# Nanobody substitutions against ribosome-binding factor A

The target is ribosome-binding factor A from Thermoprotei.

Target sequence: MEKGILLNKLTRAEEALRKVVVPGYNIDVISSGIVSKLRISNDGRKLAVYLNFSSKEPACLFRRFISDTVWSTIAENIRDTLVNISLFDEVLVLDDSSESLLIQLE

Starting nanobody, numbered sequentially along the chain: QVQLVESGGGLVQPGRSLRLSCAASGYDIAFYIMAWYRQAPGKQRELVASIFVSGTTNYADSVKGRFTISRDNGKNTVYLQMNSLKPEDTAVYYCNVYGSDYWGQGTQVTVSS

Here is the predicted structure of the unmutated complex.
């Protein structure tokens, strides 16, 4: 798939994610640093979203203050948002450090 | 092999400007959130600025309005324009993929009269 098409899909995914807020805070998952990276498949059909759930990097101000139940809600809200833009056949939400799934997807 | 090489640091007087460059090889930065960090002696490394795939930028409060992160995807290079430099900006500056554990040598910026 052409690089420009893949980058456009990633840009639209990032724009959608700026609408997803951290529950209990007035900040989105992009600006907060909770989303550490996005990975798109070569065919553009699959998207993986990595979160700073168990990371010890100093990149995310809010990770220490977010309970496990709030992290599950964040992951579900991310998945639902990205499914709703209808660009991907599959969306995964993963912990960046362990690469373990934070939400089960089908 | 993935490599990031920072350059453009130096010794400058307060109020002056520097432009840092970060040349990447081994991967295409267009697909990544890229960031600049800095570390002063005896302090923890801190995020200075980041730039997202969409072109959205974030800045530490201490540098807002003075520093500008940018990228040239055609040259696979990230930039940090540093204006109105202060002695507090003295540090080694590092470029990286946001969230990465790998660190290069960085480039030294010293702001002193």
């Amino acid at each position: 798939m052409e690089k420009g098409i893949l980058l456009n899909k990633l840009t639209r995914a990032e724009e959608a994610l700026r609408k997803v807020v951290v529950p209990g805070y007035n900040i989105d998952v992009i600006s907060s640093g909770i989303v550490s990276k996005l990975r798109i498949s070569n065919d553009g059909r699959k998207l993986a979203v990595y979160l700073n759930f168990s990371s010890k990097e100093p990149a995310c101000l809010f990770r220490r203050f977010i309970s496990d139940t709030v992290w599950s809600t964040i992951a579900e809200n991310i998945r639902d948002t990205l499914v709703n833009i209808s660009l991907f056949d599959e969306v995964l939400v993963l912990d960046d450090s362990s690469e373990s799934l934070l939400i089960q997807l089908e | 092999q993935v490599q990031l090489v920072e350059s453009g640091g130096g010794l400058v007087q307060p109020g002056r400007s520097l432009r840092l460059s970060c040349a990447a090889s081994g991967y295409d930065i267009a697909f990544y959130i890229m960031a600049w960090y800095r570390q002063a002696p005896g302090k923890q490394r801190e995020l200075v600025a980041s730039i997202f795939v969409s072109g959205t930028t974030n800045y530490a409060d201490s540098v807002k309005g003075r520093f500008t992160i940018s990228r040239d995807n055609g040259k696979n290079t990230v930039y940090l324009q540093m204006n109105s430099l202060k002695p507090e900006d003295t540090a080694v500056y590092y470029c990286n993929v946001y969230g990465s554990d790998y660190w290069g040598q960085g480039t030294q910026v010293t702001v002193s009269s």

All structures and binding effects here are computed rather than measured, and may be mistaken.

## Trial 1

Problem: What is the expected affinity change for the nanobody's Y32E, S54N variant?

Solution: A large decrease. In the starting design, CDR1's Y32 rests against target R39, while CDR2's S54 touches target T11 and hydrogen-bonds to E14. The variant has no reliable pose, and either substitution could be responsible.

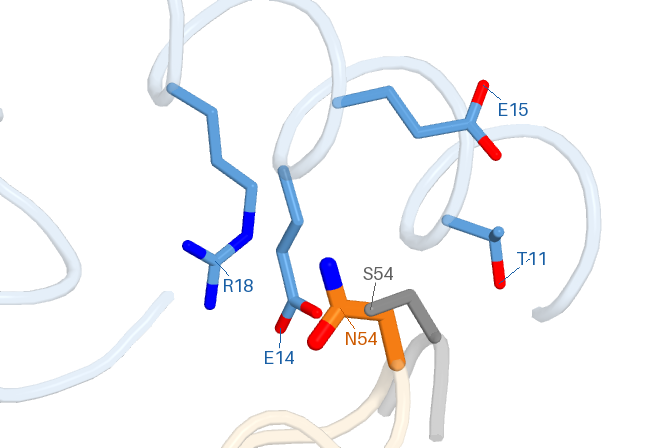
S54N near target T11, E14, E15 and R18, with the old side chain gray, the new one orange and the target blue. The close-ups each come from a single predicted structure, whose polar contacts are dashed; only those that persist from model to model count as bonds in the text.

## Trial 2

Problem: Compared with the running best, is F52D predicted to improve binding?

Solution: No, predicted binding declines sharply. CDR2's F52 lies against target E14 and I30. Aspartate removes the ring and probably brings negative charge near E14; no dependable pose emerges.

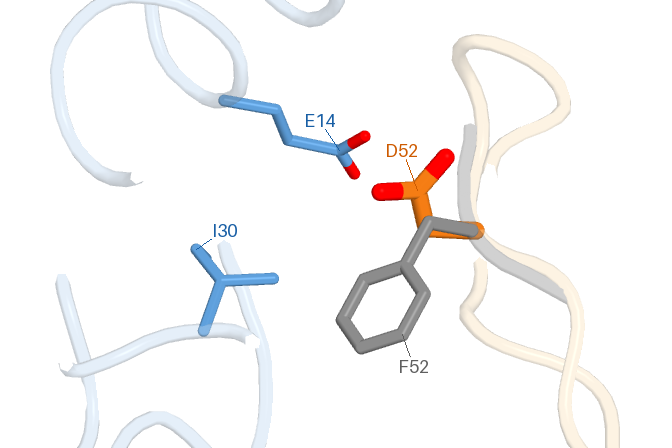
F52D overlaid on the earlier pose, with target E14 and I30.

## Trial 3

Problem: Is F52M predicted to be the better binder?

Solution: No, predicted far worse, with uncertain placement. Methionine is hydrophobic but flexible, so covering target E14 and I30 may require phenylalanine's flat shape.

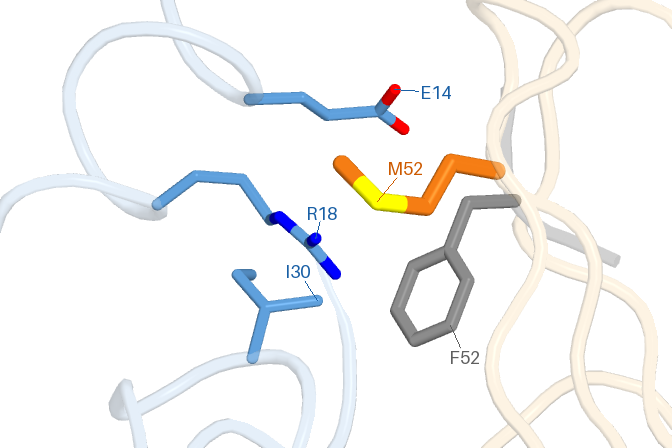
F52M with target E14, R18 and I30.

## Trial 4

Problem: What affinity change is expected for S54R?

Solution: A large decrease. Arginine could in principle pair with target E14, yet no convincing complex forms. Serine's spot against target T11 and E14 may be too cramped for it.

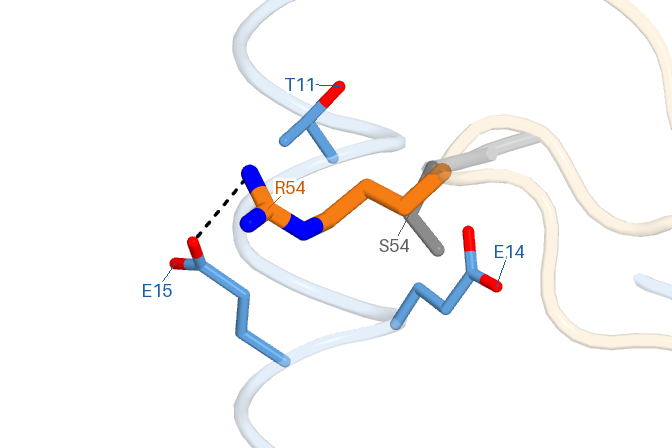
S54R with target T11, E14 and E15.

## Trial 5

Problem: Does A30T improve predicted binding over the running best?

Solution: No, it declines steeply, and the pose is unresolved. CDR1's A30 sits against target L7, where a branched side chain may not fit.

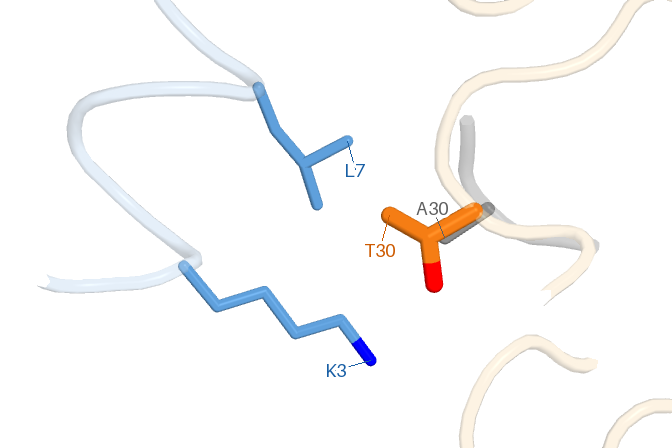
A30T overlaid on the earlier pose, with target K3 and L7.

## Trial 6

Problem: Is S54D the better binder in the model?

Solution: No, predicted far worse, without a trustworthy pose. Aspartate is bulkier than serine and would replace a hydrogen-bond donor with a negative charge beside target E14.

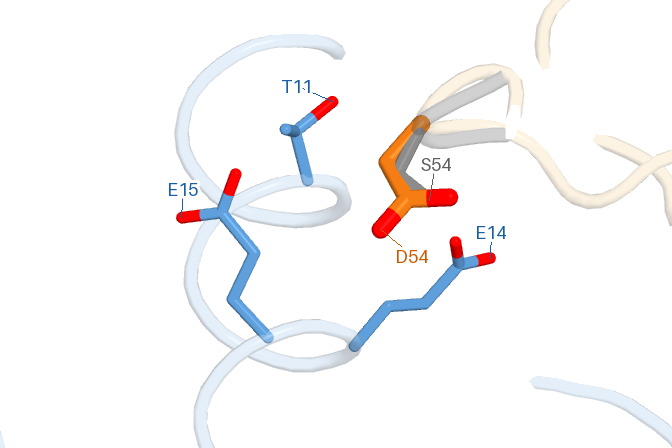
S54D overlaid on the earlier pose, with target T11, E14 and E15.

## Trial 7

Problem: How is affinity expected to change with Y98I?

Solution: It decreases. CDR3's Y98 contacts target G33, S36 and A59 and hydrogen-bonds to the G33 backbone. Isoleucine lacks both reach and a polar tip, which may explain why the pose becomes uncertain.

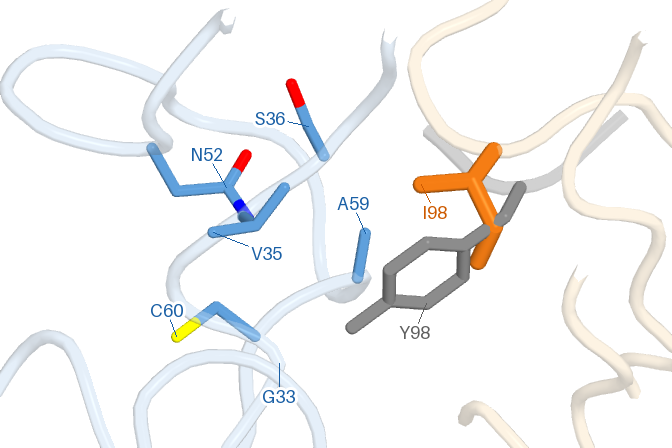
Y98I with target G33, V35, S36, N52, A59 and C60.

## Trial 8

Problem: Is F52L with S100K predicted to improve on the running best?

Solution: No, predicted binding falls sharply, and no pose is credible. Leucine removes the ring from target E14 and I30, while CDR3's S100 only grazes target E57. Earlier trials make F52L the likelier cause, but it is not isolated.

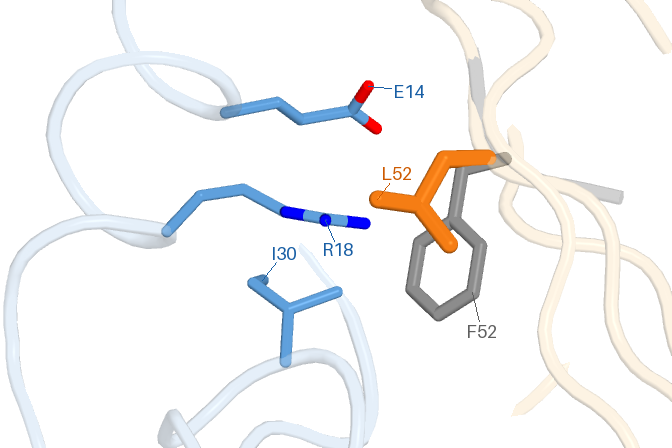
F52L with target E14, R18 and I30.

## Trial 9

Problem: Is the I33T, S54A variant predicted to bind better?

Solution: Yes, predicted better, and it becomes the running best. CDR1's I33 only brushes target E14, V35 and S36, whereas T33 leans on target K37. A54 gives up serine's side-chain hydrogen bond but keeps the backbone bond to target E14 and the packing against T11 and E14.

The pose shifts, and the binder's F52 gains target V35, S36 and K37. Binder V53 stops packing against target E14, and Y98 loses its bond to target G33. Smaller side chains may allow a better fit, though neither substitution can be credited alone.

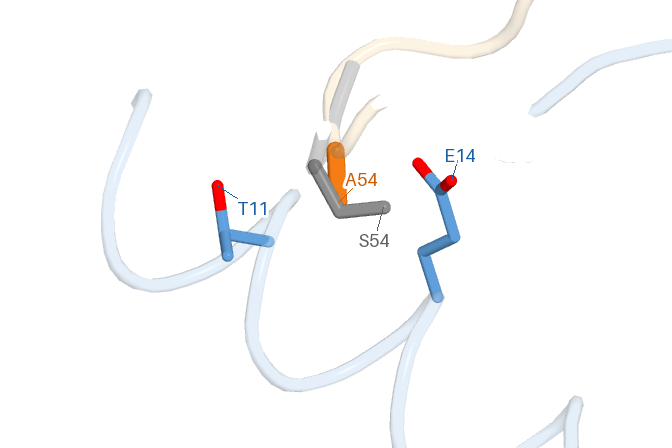
S54A with target T11 and E14.

## Trial 10

Problem: What is the expected affinity change for G55L?

Solution: None to speak of, so it is not kept. CDR2's G55 makes a backbone hydrogen bond to target E14, which leucine merely skims. The contacts do not explain why that loss costs so little.

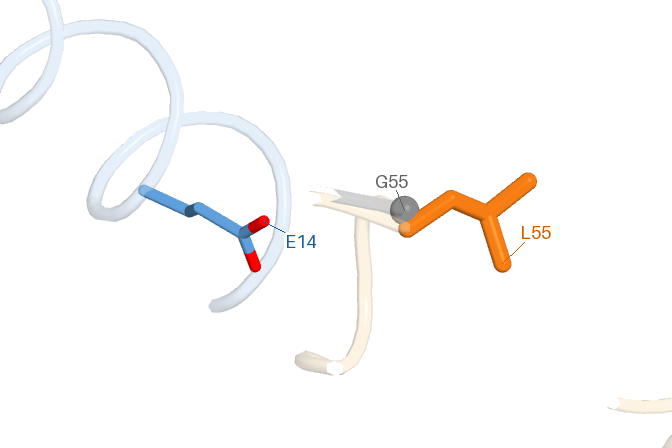
G55L with target E14.

## Trial 11

Problem: Compared with the running best, does N58W improve predicted binding?

Solution: Yes, and it is carried forward. CDR2's N58 hydrogen-bonds to the backbone of target S31. Tryptophan instead lies against the target's loop residues G33 and P58, where its broad ring probably buries enough surface to outweigh the lost bond.

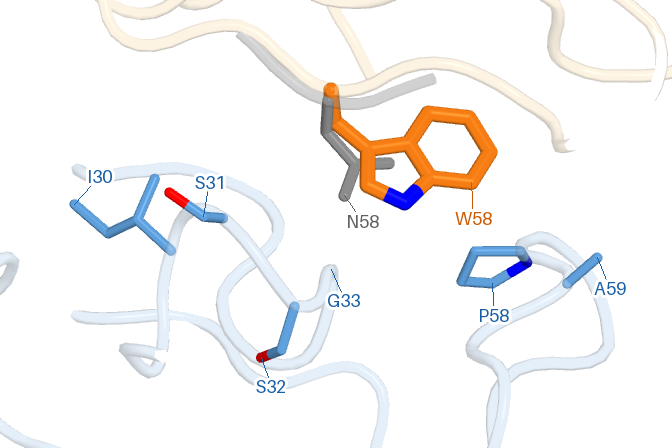
N58W with target I30, S31, S32, G33, P58 and A59.

## Trial 12

Problem: Is G55N predicted to be the better binder?

Solution: No, predicted comparable, so glycine stays. Asparagine preserves the backbone bond to target E14 and adds no contact. As with leucine, the side chain seems to matter little.

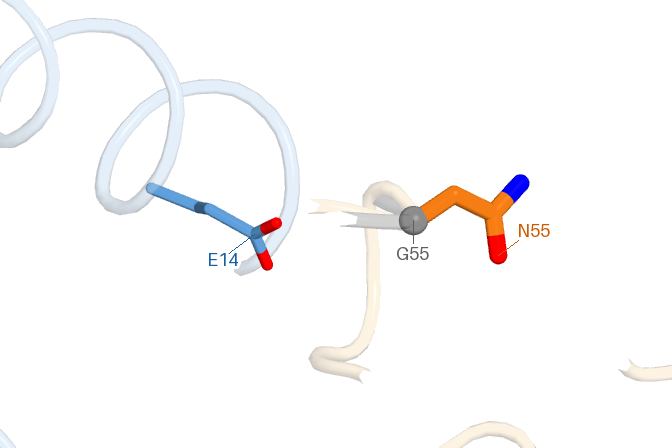
G55N with target E14.

## Trial 13

Problem: What affinity change is expected for D28H?

Solution: A large decrease, with no settled pose. CDR1's D28 only just reaches target K3 in the running best, but forms a salt bridge with it in the starting design. Losing that attraction may matter more than the light contact suggests.

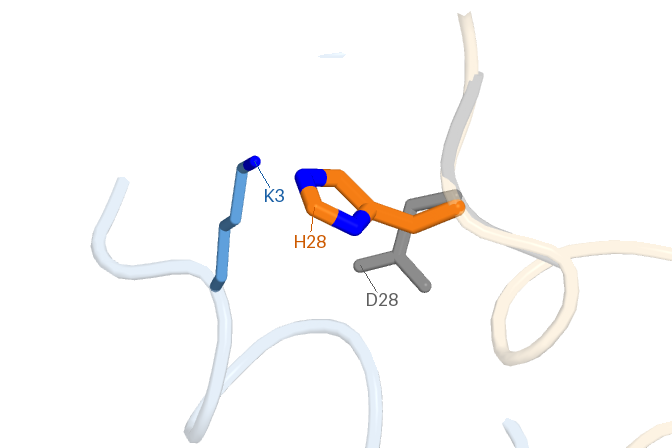
D28H overlaid on the earlier pose, with target K3.

## Trial 14

Problem: Does T33Y improve on the running best's predicted binding?

Solution: No, it declines sharply. Position 33 trades target K37 for S36, while binder Y32, F52 and V53 lose their packing against target R39, S36 and L10, respectively. The large ring probably pushes its neighbours out of place.

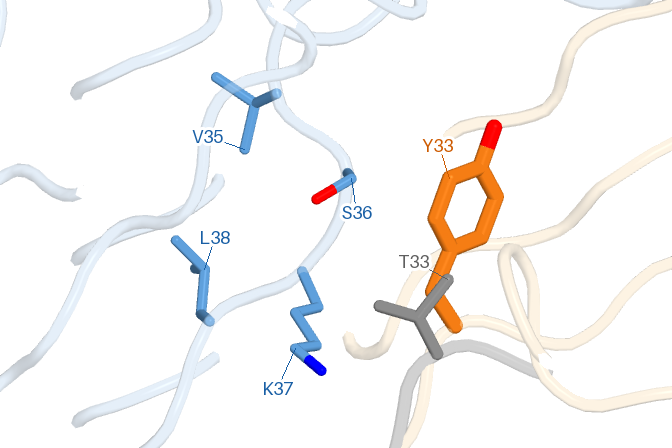
T33Y with target V35, S36, K37 and L38.

## Trial 15

Problem: Is the F31Y, F52W variant predicted to bind better?

Solution: No, predicted far worse. CDR1's Y31 keeps phenylalanine's contacts with target K3, L6 and L7 and adds a hydrogen bond to the K3 backbone. W52 extends its position's contacts to target L38, and binder Y98 gains a backbone bond to target R39. Binder T33 loses target K37, but the contacts do not account for so large a drop or single out either substitution.

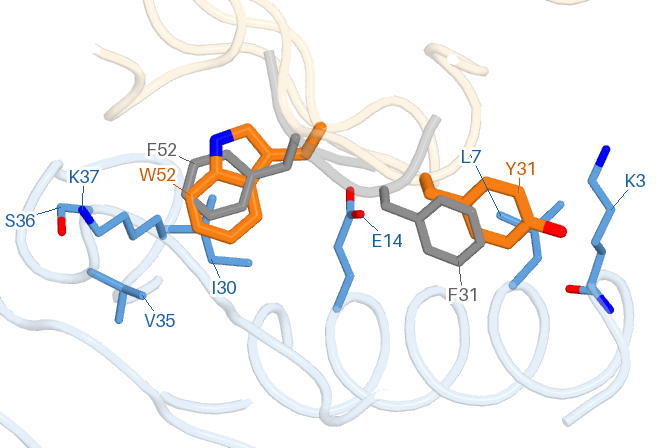
F52W and F31Y with target K3, L7, E14, I30, V35, S36 and K37.

## Trial 16

Problem: How is affinity expected to change with Y98K?

Solution: It increases, giving a new running best. Y98 now touches target S36 and hydrogen-bonds to target N52. Lysine instead hydrogen-bonds to target S36, lies along K37 and makes a backbone bond to R39. Its long, polar-tipped chain seems to suit this strand, offering reach and bonding that isoleucine lacks.

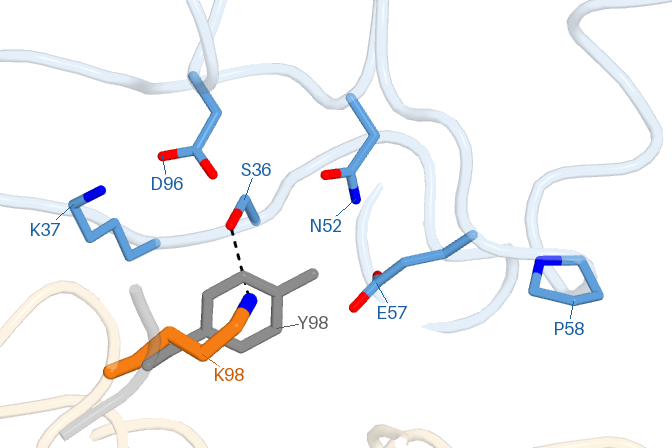
Y98K with target S36, K37, N52, E57, P58 and D96.

## Trial 17

Problem: Does T33N with A54V improve predicted binding over the running best?

Solution: No, it drops steeply, leaving no reliable pose. T33 now only skims target S36, K37 and L38, while A54 sits against target T11 and E14. Crowding by valine would fit the earlier results at position 54, but asparagine may contribute.

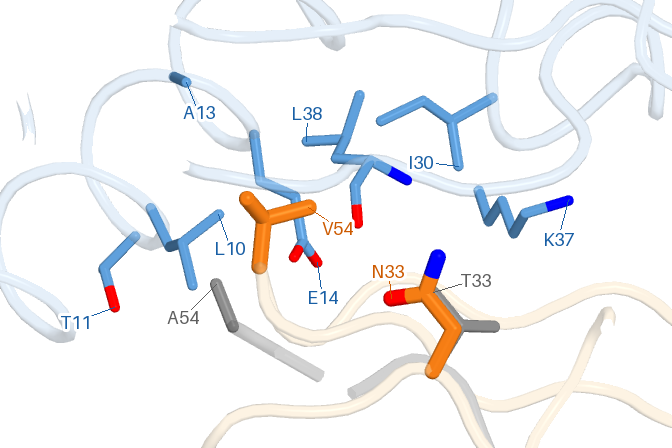
A54V and T33N overlaid on the earlier pose, with target L10, T11, A13, E14, I30, K37 and L38.

## Trial 18

Problem: Is the A30V, Y32V variant predicted to be the better binder?

Solution: No, predicted worse. V30 hardly meets target L7, where alanine fits closely, and V32 has no lasting contact to replace tyrosine's with target R39. Either loss could be responsible.

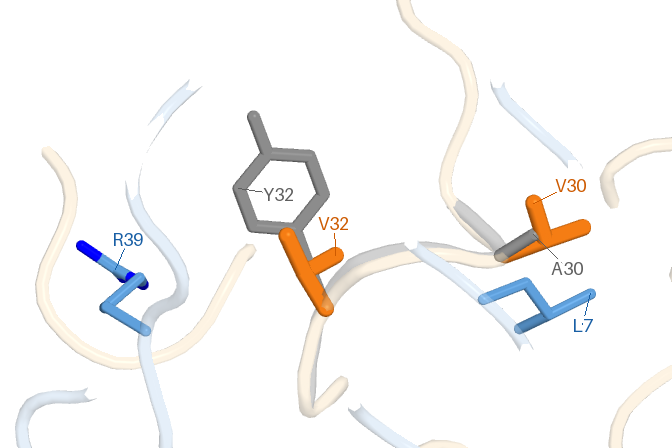
A30V and Y32V with target L7 and R39.

## What the predictions favor

The overall best design carries I33T, S54A, N58W and Y98K. It is predicted to bind far better than the start, with a confidently modelled interface.

Final sequence: QVQLVESGGGLVQPGRSLRLSCAASGYDIAFYTMAWYRQAPGKQRELVASIFVAGTTWYADSVKGRFTISRDNGKNTVYLQMNSLKPEDTAVYYCNVKGSDYWGQGTQVTVSS

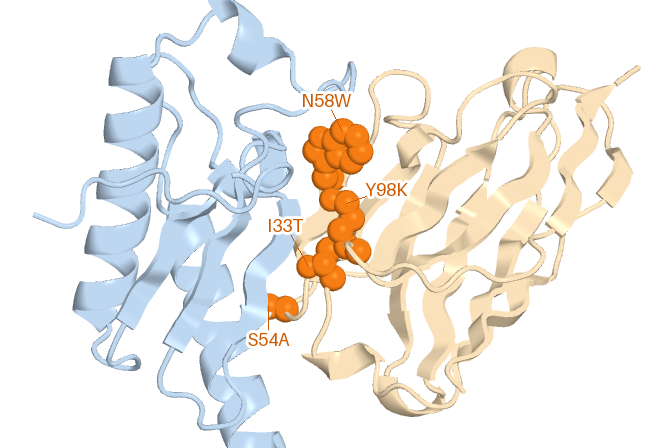
The final complex, with the target pale blue, the binder pale orange and the changed side chains as orange spheres.

In CDR1, the predictions favor acidic D28 opposite target K3, small A30 against target L7, and aromatic F31 over target K3, L6 and L7. Y32 supplies a ring against target R39, and a compact threonine suits position 33.

In CDR2, binder residues 53 to 56 surround target E14 with backbone hydrogen bonds, while V53 also touches target L10 and T56 bonds to target R18. Position 54 appears to need a very small side chain, whereas 55 is tolerant. Phenylalanine is favored at 52, across target E14, I30, V35 and S36, and a broad tryptophan at 58, finally against target G33 and A59. In CDR3, long, polar K98 engages target S36, K37 and R39.

The predictions argue against replacing F52, removing the charge at 28, branching at 30, adding bulk at 33 or 54, and placing a short hydrophobic side chain at 98.